Biochemist: The target is a YdhG-like domain-containing protein from Bacteroidota: MKPAENYILQQPEPYKTILLQLQVLIENTFQEIELKYKYRIPFYYYKGKPFCYLNASHKRQFVDVGIVKGGEIQIHKECLVTEKRKKMASLRYKTIEDIKAEILIEVLKNAASFY

The starting design is an 83-residue minibinder: GEEEDALLSVGERVQRYEFEGVGNEAELAEARKHKVDEVGFSSPEHLRVQAETIEHLMRVHAKDPLYMRITSDKLAKVRAKLQ

Predicted complex (target, then binder):
Amino acid sequence: MKPAENYILQQPEPYKTILLQLQVLIENTFQEIELKYKYRIPFYYYKGKPFCYLNASHKRQFVDVGIVKGGEIQIHKECLVTEKRKKMASLRYKTIEDIKAEILIEVLKNAASFY
Amino acid sequence: GEEEDALLSVGERVQRYEFEGVGNEAELAEARKHKVDEVGFSSPEHLRVQAETIEHLMRVHAKDPLYMRITSDKLAKVRAKLQ
């Protein structure tokens, strides 16, 4: 059993469903993407390099999609959260309805263009 | 710790480890503990759970054509691996 998939399946709702939906969208968008488990969270690698992670923050009540090259994204910047990070940016989802597939896919494809 | 991570993004810690390679020894030890590459395929049990979840998500998002196309494609791939 892959530890990253175990992490996803063990999350309480709504985080489990959000994570499964994100996994579906990301893996269908990128044929050469690898799901790994690092820092105790699911971590996607694209072209052998770190790409984005999925983190269920129970205390903050959202799922965090942390995009490694998120600081370079030029579209949908109003949807991106950087906080104190200079190179990374996040998309964050509190409910399944917060996921807008077109925005997620466009943001991740833009990030992927820098690989 | 985790209380600090809840107020500050986990991603800030990830950025430090992935881009800067700098942290105290406790943070580096924790990072190394969980930097193991997973190589392998999903178990049949996990694939069945994924298929059930995708089917549920298709019902939830039935009126979103892009989402339905993506989830349908994923479901077909998961079912193929179960054969």

How does it sit?

Structural biologist: Binder helices 2 and 3 gather around the target's Tyr39, a loop passes the target's N-terminus, and helices 4 and 5 lie along the target helix bearing Gln21. Every structure and every effect on binding here is computed, not measured.

Biochemist: We begin in helix 2, where Gln15 hydrogen-bonds to the target backbone from Lys86 to Met88. What's the verdict on p.Gln15Val?

Structural biologist: Favourable: predicted binding improves, making this the reference, the design we build on and compare against. Valine settles against the target's Tyr39, Tyr53 and Met88. Covering that hydrophobic patch probably outweighs the lost hydrogen bonds.

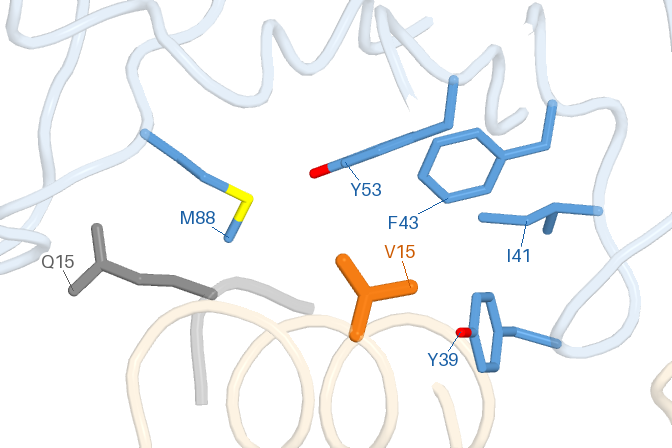
The p.Gln15Val site, old binder overlaid on the new pose, with the old side chain gray, the new one orange and target residues including Tyr39, Tyr53 and Met88 blue. In every panel, a dashed line is a polar contact in that particular model; some don't hold up in repeat predictions, and the text doesn't count them.

Biochemist: The binder's loop residue Lys35 only grazes target Lys38 and Tyr39. Does binding survive p.Lys35Asp intact?

Structural biologist: Yes, and it's predicted to improve greatly, so this becomes the reference. Aspartate rests against Lys38 and hydrogen-bonds to the Tyr39 backbone. That bond likely helps, as may replacing a positive charge with a negative one beside a lysine.

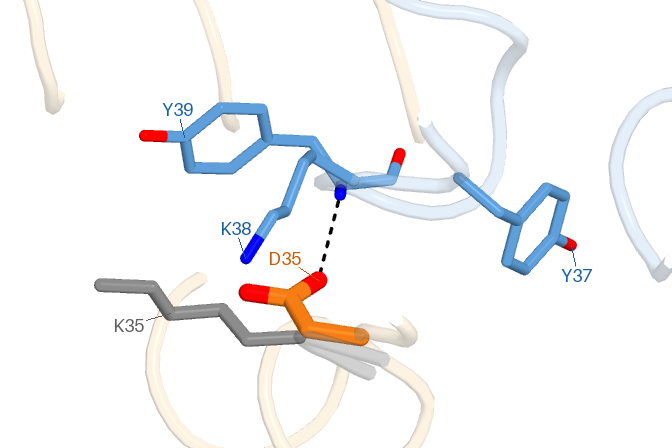
The p.Lys35Asp site with target Tyr37, Lys38 and Tyr39.

Biochemist: Further along that loop, Gly40 hydrogen-bonds through its backbone to target Lys2. Briefly, how does p.Gly40Glu change binding?

Structural biologist: It erodes predicted binding. Glutamate keeps the same bond, so the contacts offer no clear explanation. Perhaps the loop needs glycine's flexibility.

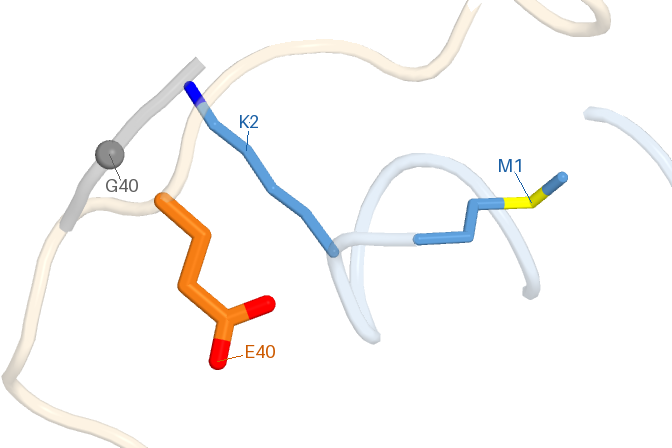
The p.Gly40Glu site with target Met1 and Lys2.

Biochemist: Ala31, in binder helix 3, nestles against target Tyr39 and Arg40. What's the verdict on p.Ala31Gln?

Structural biologist: Unfavourable, with weaker predicted binding. Glutamine gains a hydrogen bond to Arg40 but loses touch with Tyr39. A small side chain may let this helix sit more snugly.

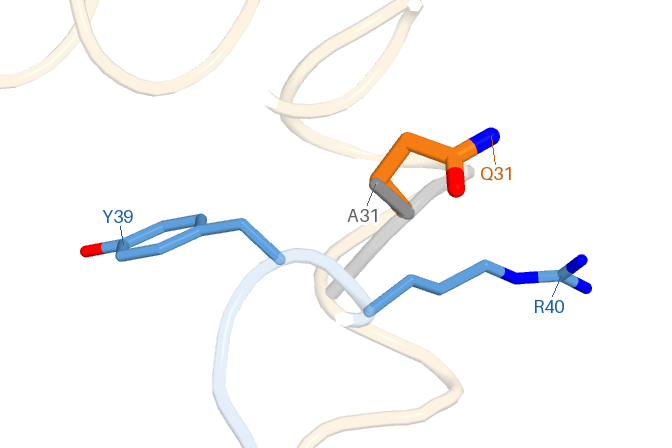
The p.Ala31Gln site with target Tyr39 and Arg40.

Biochemist: Phe19 in helix 2 lies among target Tyr39, Phe43, Pro50, Val68 and Met88. The binder's loop residue Glu38 touches target Lys2, Pro3 and Lys36 and hydrogen-bonds to the Ala4 backbone. Does binding survive p.Phe19Tyr with p.Glu38Gln?

Structural biologist: No, it weakens sharply in the model. Tyrosine keeps the same neighbours, while glutamine abandons the N-terminus for the backbone of target Leu35. Either the lost anchor or a hydroxyl in a greasy pocket could be responsible; this round can't separate them.

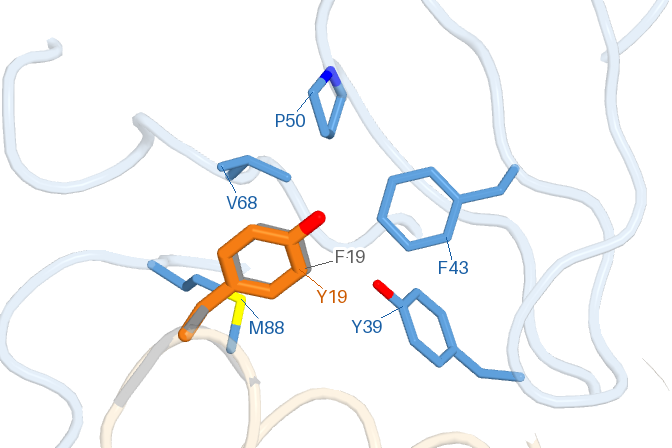
The p.Phe19Tyr site with target Tyr39, Phe43, Pro50, Val68 and Met88.

Biochemist: Gly11, in helix 2, just brushes target Tyr39 and Ile41. What does p.Gly11Met do?

Structural biologist: It lowers predicted binding. Methionine reaches target Tyr39, Phe43, Tyr53 and Met88, but the binder shifts and loses contacts with target Asn55, Lys59 and Arg60. The added bulk seems to cost more than it gains.

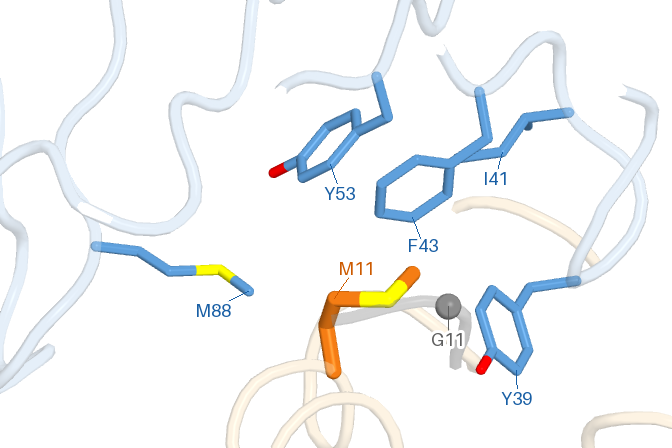
The p.Gly11Met site, old binder overlaid on the new pose, with target Tyr39, Ile41, Phe43, Tyr53 and Met88.

Biochemist: The binder's Leu8, in a loop, skims target Arg60, and its Ala31 still meets target Tyr39 and Arg40. What's the verdict on p.Leu8Ser plus p.Ala31Ile?

Structural biologist: Unfavourable: computed binding falls. Serine makes no lasting contact, isoleucine keeps alanine's partners, and nearby binder residues let go of target Lys59 and Arg60. That fits a preference for a small residue at 31, but either mutation could be at fault.

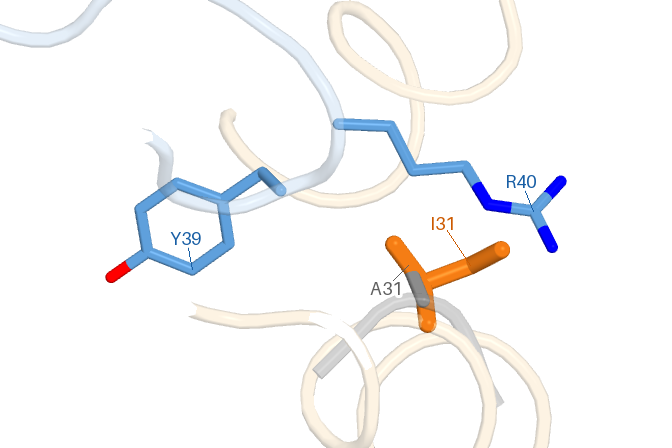
The p.Ala31Ile site with target Tyr39 and Arg40.

Biochemist: Back to the binder's Phe19, in its hydrophobic pocket. Does binding survive p.Phe19Gln intact?

Structural biologist: No, the predicted loss is large. Glutamine still reaches target Val68 and Met88, and its backbone bonds to Lys87, but it misses Tyr39, Phe43 and Pro50. A polar amide is apparently a poor substitute for the ring.

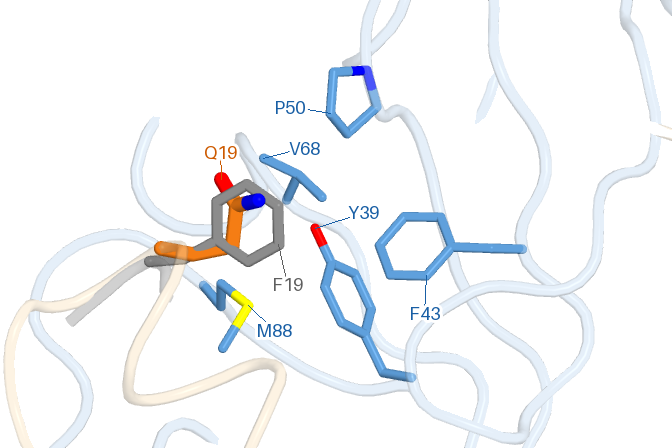
The p.Phe19Gln site with target Tyr39, Phe43, Pro50, Val68 and Met88.

Biochemist: In helix 5, Tyr67 leans on target Leu25 and Ala101. Explain briefly how p.Tyr67Asn changes binding.

Structural biologist: It boosts predicted binding and becomes the reference. Asparagine keeps both neighbours and adds a hydrogen bond to target Gln21. The compact amide probably pairs better with that polar side chain, though contacts also rearrange elsewhere.

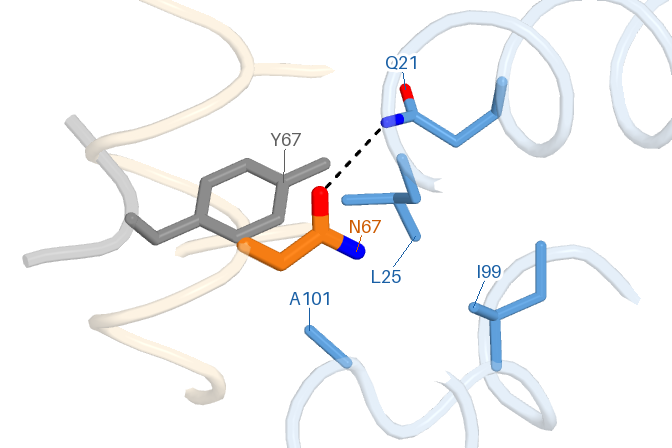
The p.Tyr67Asn site with target Gln21, Leu25, Ile99 and Ala101.

Biochemist: Val10, in helix 2, hardly reaches target Arg40. What's the verdict on p.Val10Asp?

Structural biologist: Neutral. Predicted binding is about the same, and the reference stands. Aspartate finds no stable partner despite the nearby arginine, suggesting this position contributes little.

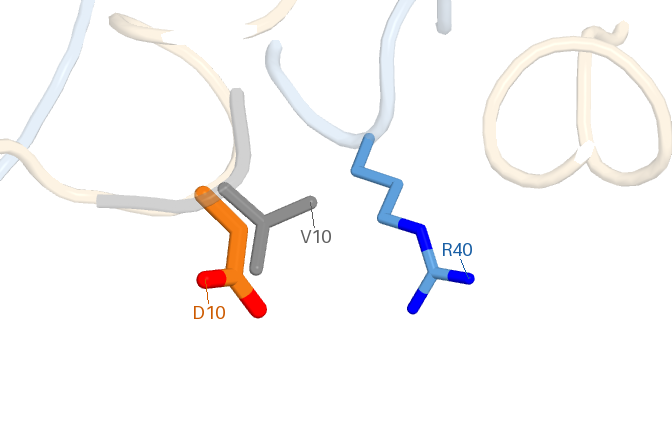
The p.Val10Asp site with target Arg40.

Biochemist: The binder's Asp35 touches target Lys38 and bonds to the Tyr39 backbone. Does binding survive p.Asp35Val?

Structural biologist: No, it's predicted to be far weaker. Valine still touches Lys38 but offers neither the hydrogen bond nor the charge. Since lysine also fares much worse here, aspartate's chemistry seems to matter beyond simply removing a positive charge.

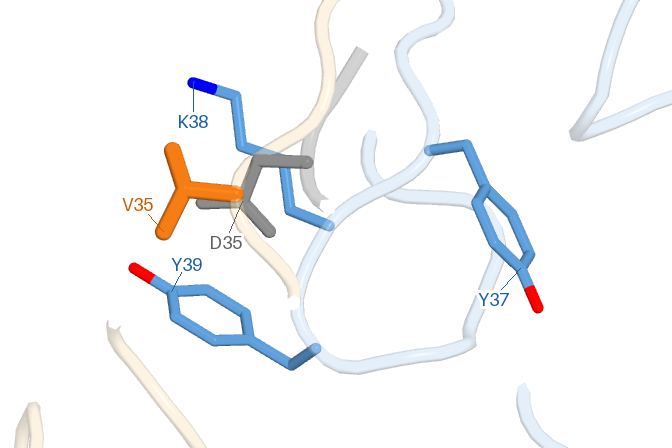
The p.Asp35Val site with target Tyr37, Lys38 and Tyr39.

Biochemist: In the same loop, Asp37 forms salt bridges with target Lys36 and Lys38. How does p.Asp37Trp change binding?

Structural biologist: It erodes modelled binding. Tryptophan makes only glancing contact with Lys36, and the salt bridges vanish. These lysines appear to favour an opposite charge over a large ring.

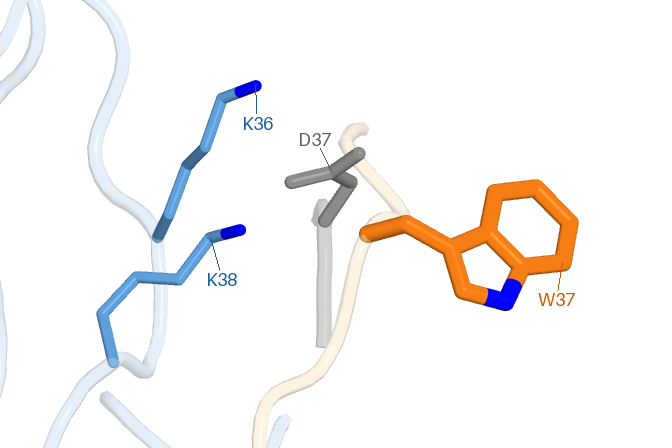
The p.Asp37Trp site with target Lys36 and Lys38.

Biochemist: Next door, Glu38 lies against target Lys2 and Pro3 and bonds to the Ala4 backbone. What's the verdict on p.Glu38Val?

Structural biologist: Strongly unfavourable, with much weaker predicted binding. Valine keeps no consistent hold on the target. Its short, nonpolar side chain can't make that hydrogen bond, which probably loosens the loop from the N-terminus.

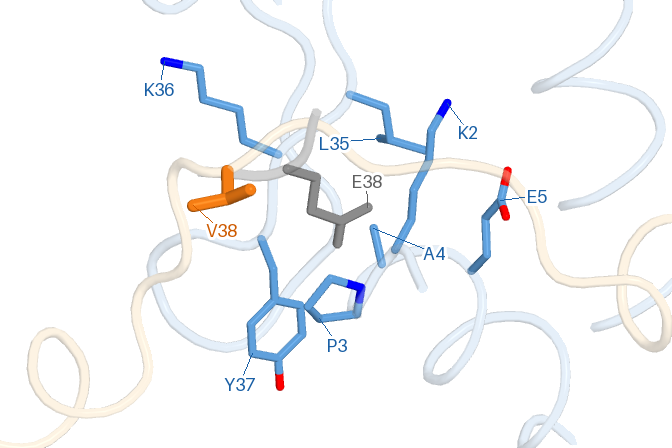
The p.Glu38Val site with target residues including Lys2, Pro3 and Ala4.

Biochemist: Starting from that same glutamate and its N-terminal contacts, does binding survive p.Glu38His intact?

Structural biologist: Yes, essentially intact in the prediction, though the reference keeps glutamate. Histidine touches target Lys2, Pro3 and Lys36 and preserves the bond to Ala4. Valine and glutamine both lose that attachment, so it likely matters more than negative charge.

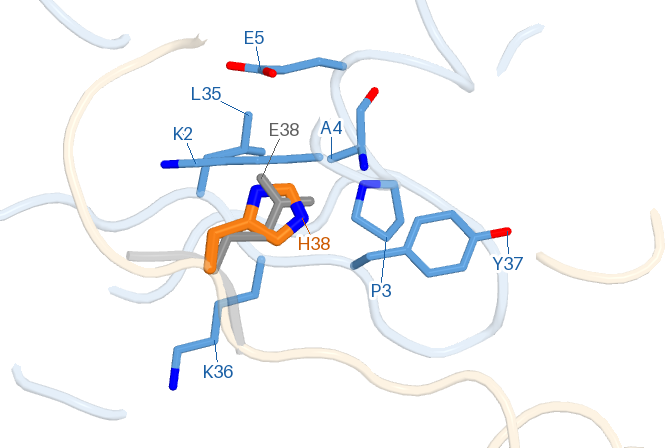
The p.Glu38His site with target residues including Lys2, Pro3, Ala4 and Lys36.

Biochemist: In helix 4, His46 contacts target Glu5, Ile8 and Leu9 and hydrogen-bonds to Gln23, while the binder's His61 bonds to target Gln21. How do p.His46Phe and p.His61Leu together change binding?

Structural biologist: They boost predicted binding, and both enter the reference. Phenylalanine sits against target Glu5, Leu9 and Leu20, while leucine scarcely meets Gln21. Better hydrophobic packing at 46 may outweigh the lost hydrogen bonds, but neither mutation is seen alone.

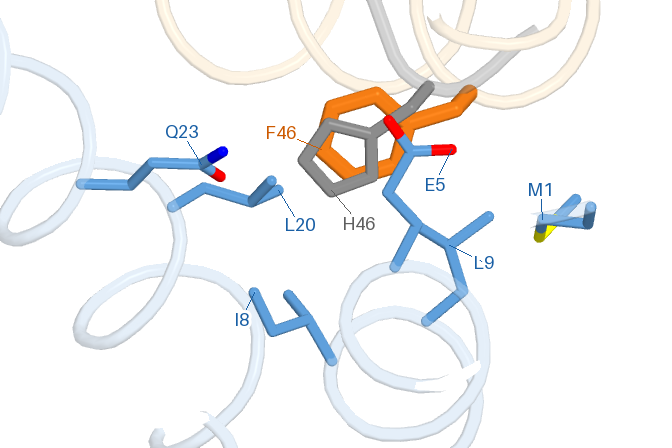
The p.His46Phe site with target residues including Glu5, Ile8, Leu9, Leu20 and Gln23.

Biochemist: Leu7, in helix 1, rests on target Lys59 and Arg60. What's the verdict on p.Leu7Asp?

Structural biologist: Neutral. Computed binding hardly moves, so leucine stays. Aspartate touches Arg60 without forming a salt bridge, and leucine's extra packing seems to be worth little.

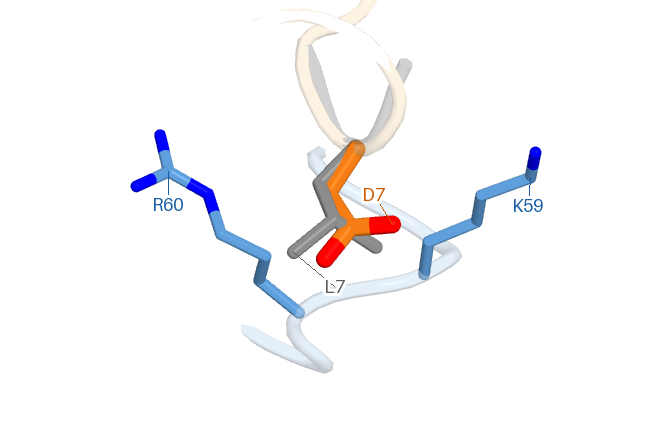
The p.Leu7Asp site with target Lys59 and Arg60.

Biochemist: Leu57, in helix 4, meets target Thr17, Gln21 and Ile96. Does binding survive p.Leu57Gln intact?

Structural biologist: Yes, it's predicted to be about the same, and the reference is unchanged. Glutamine still reaches Thr17 and Ile96, so a polar side chain of similar size apparently serves.

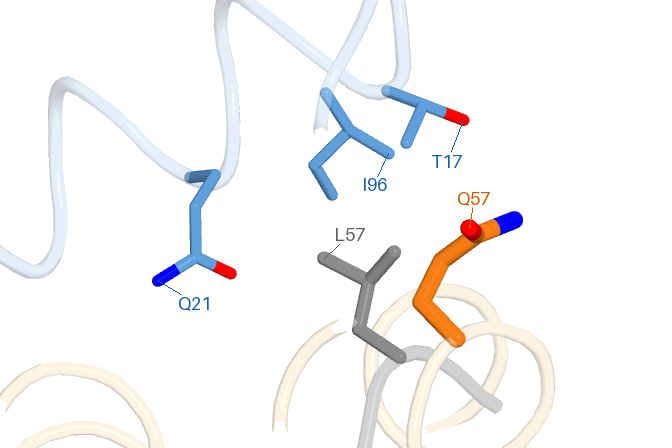
The p.Leu57Gln site with target Thr17, Gln21 and Ile96.

Biochemist: Which design comes out best overall?

Structural biologist: The one carrying p.Gln15Val, p.Lys35Asp, p.His46Phe, p.His61Leu and p.Tyr67Asn, which is predicted to bind far better than the start, with a confidently modelled interface. Its sequence is: GEEEDALLSVGERVVRYEFEGVGNEAELAEARKHDVDEVGFSSPEFLRVQAETIEHLMRVLAKDPLNMRITSDKLAKVRAKLQ

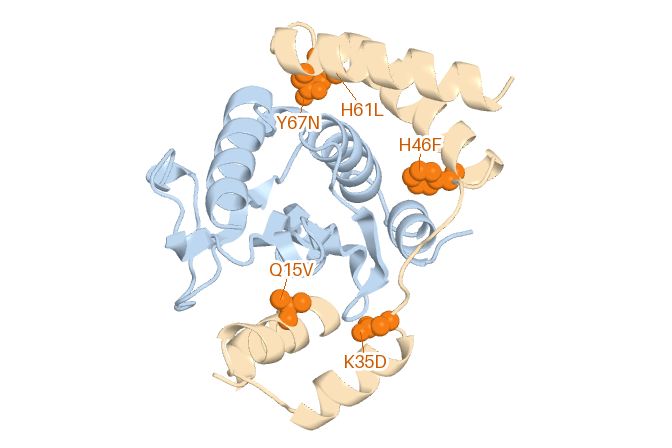
The whole final complex, with the target pale blue, the binder pale orange and side chains that differ from the start as orange spheres.

Biochemist: So what does this target want from a binder?

Structural biologist: The predictions favour hydrophobic side chains against the target's Tyr39 and Met88 patch: valine at binder position 15 and, especially, phenylalanine at 19. Small residues do best at 11 and 31.

In the binder's loop, they favour aspartates at 35 and 37 facing the target's lysines, glutamate or histidine at 38 to bond with the target's Ala4 backbone, and glycine at 40. Further along, they favour asparagine at 67 beside target Gln21, and phenylalanine at 46 paired with leucine at 61. Binder positions 7, 10 and 57 tolerate the polar replacements tried.

The changes to avoid, by these predictions, are a polar side chain in place of the ring at 19, extra bulk at the small positions, and hydrophobic replacements that strip the loop of its hydrogen bonds and salt bridges.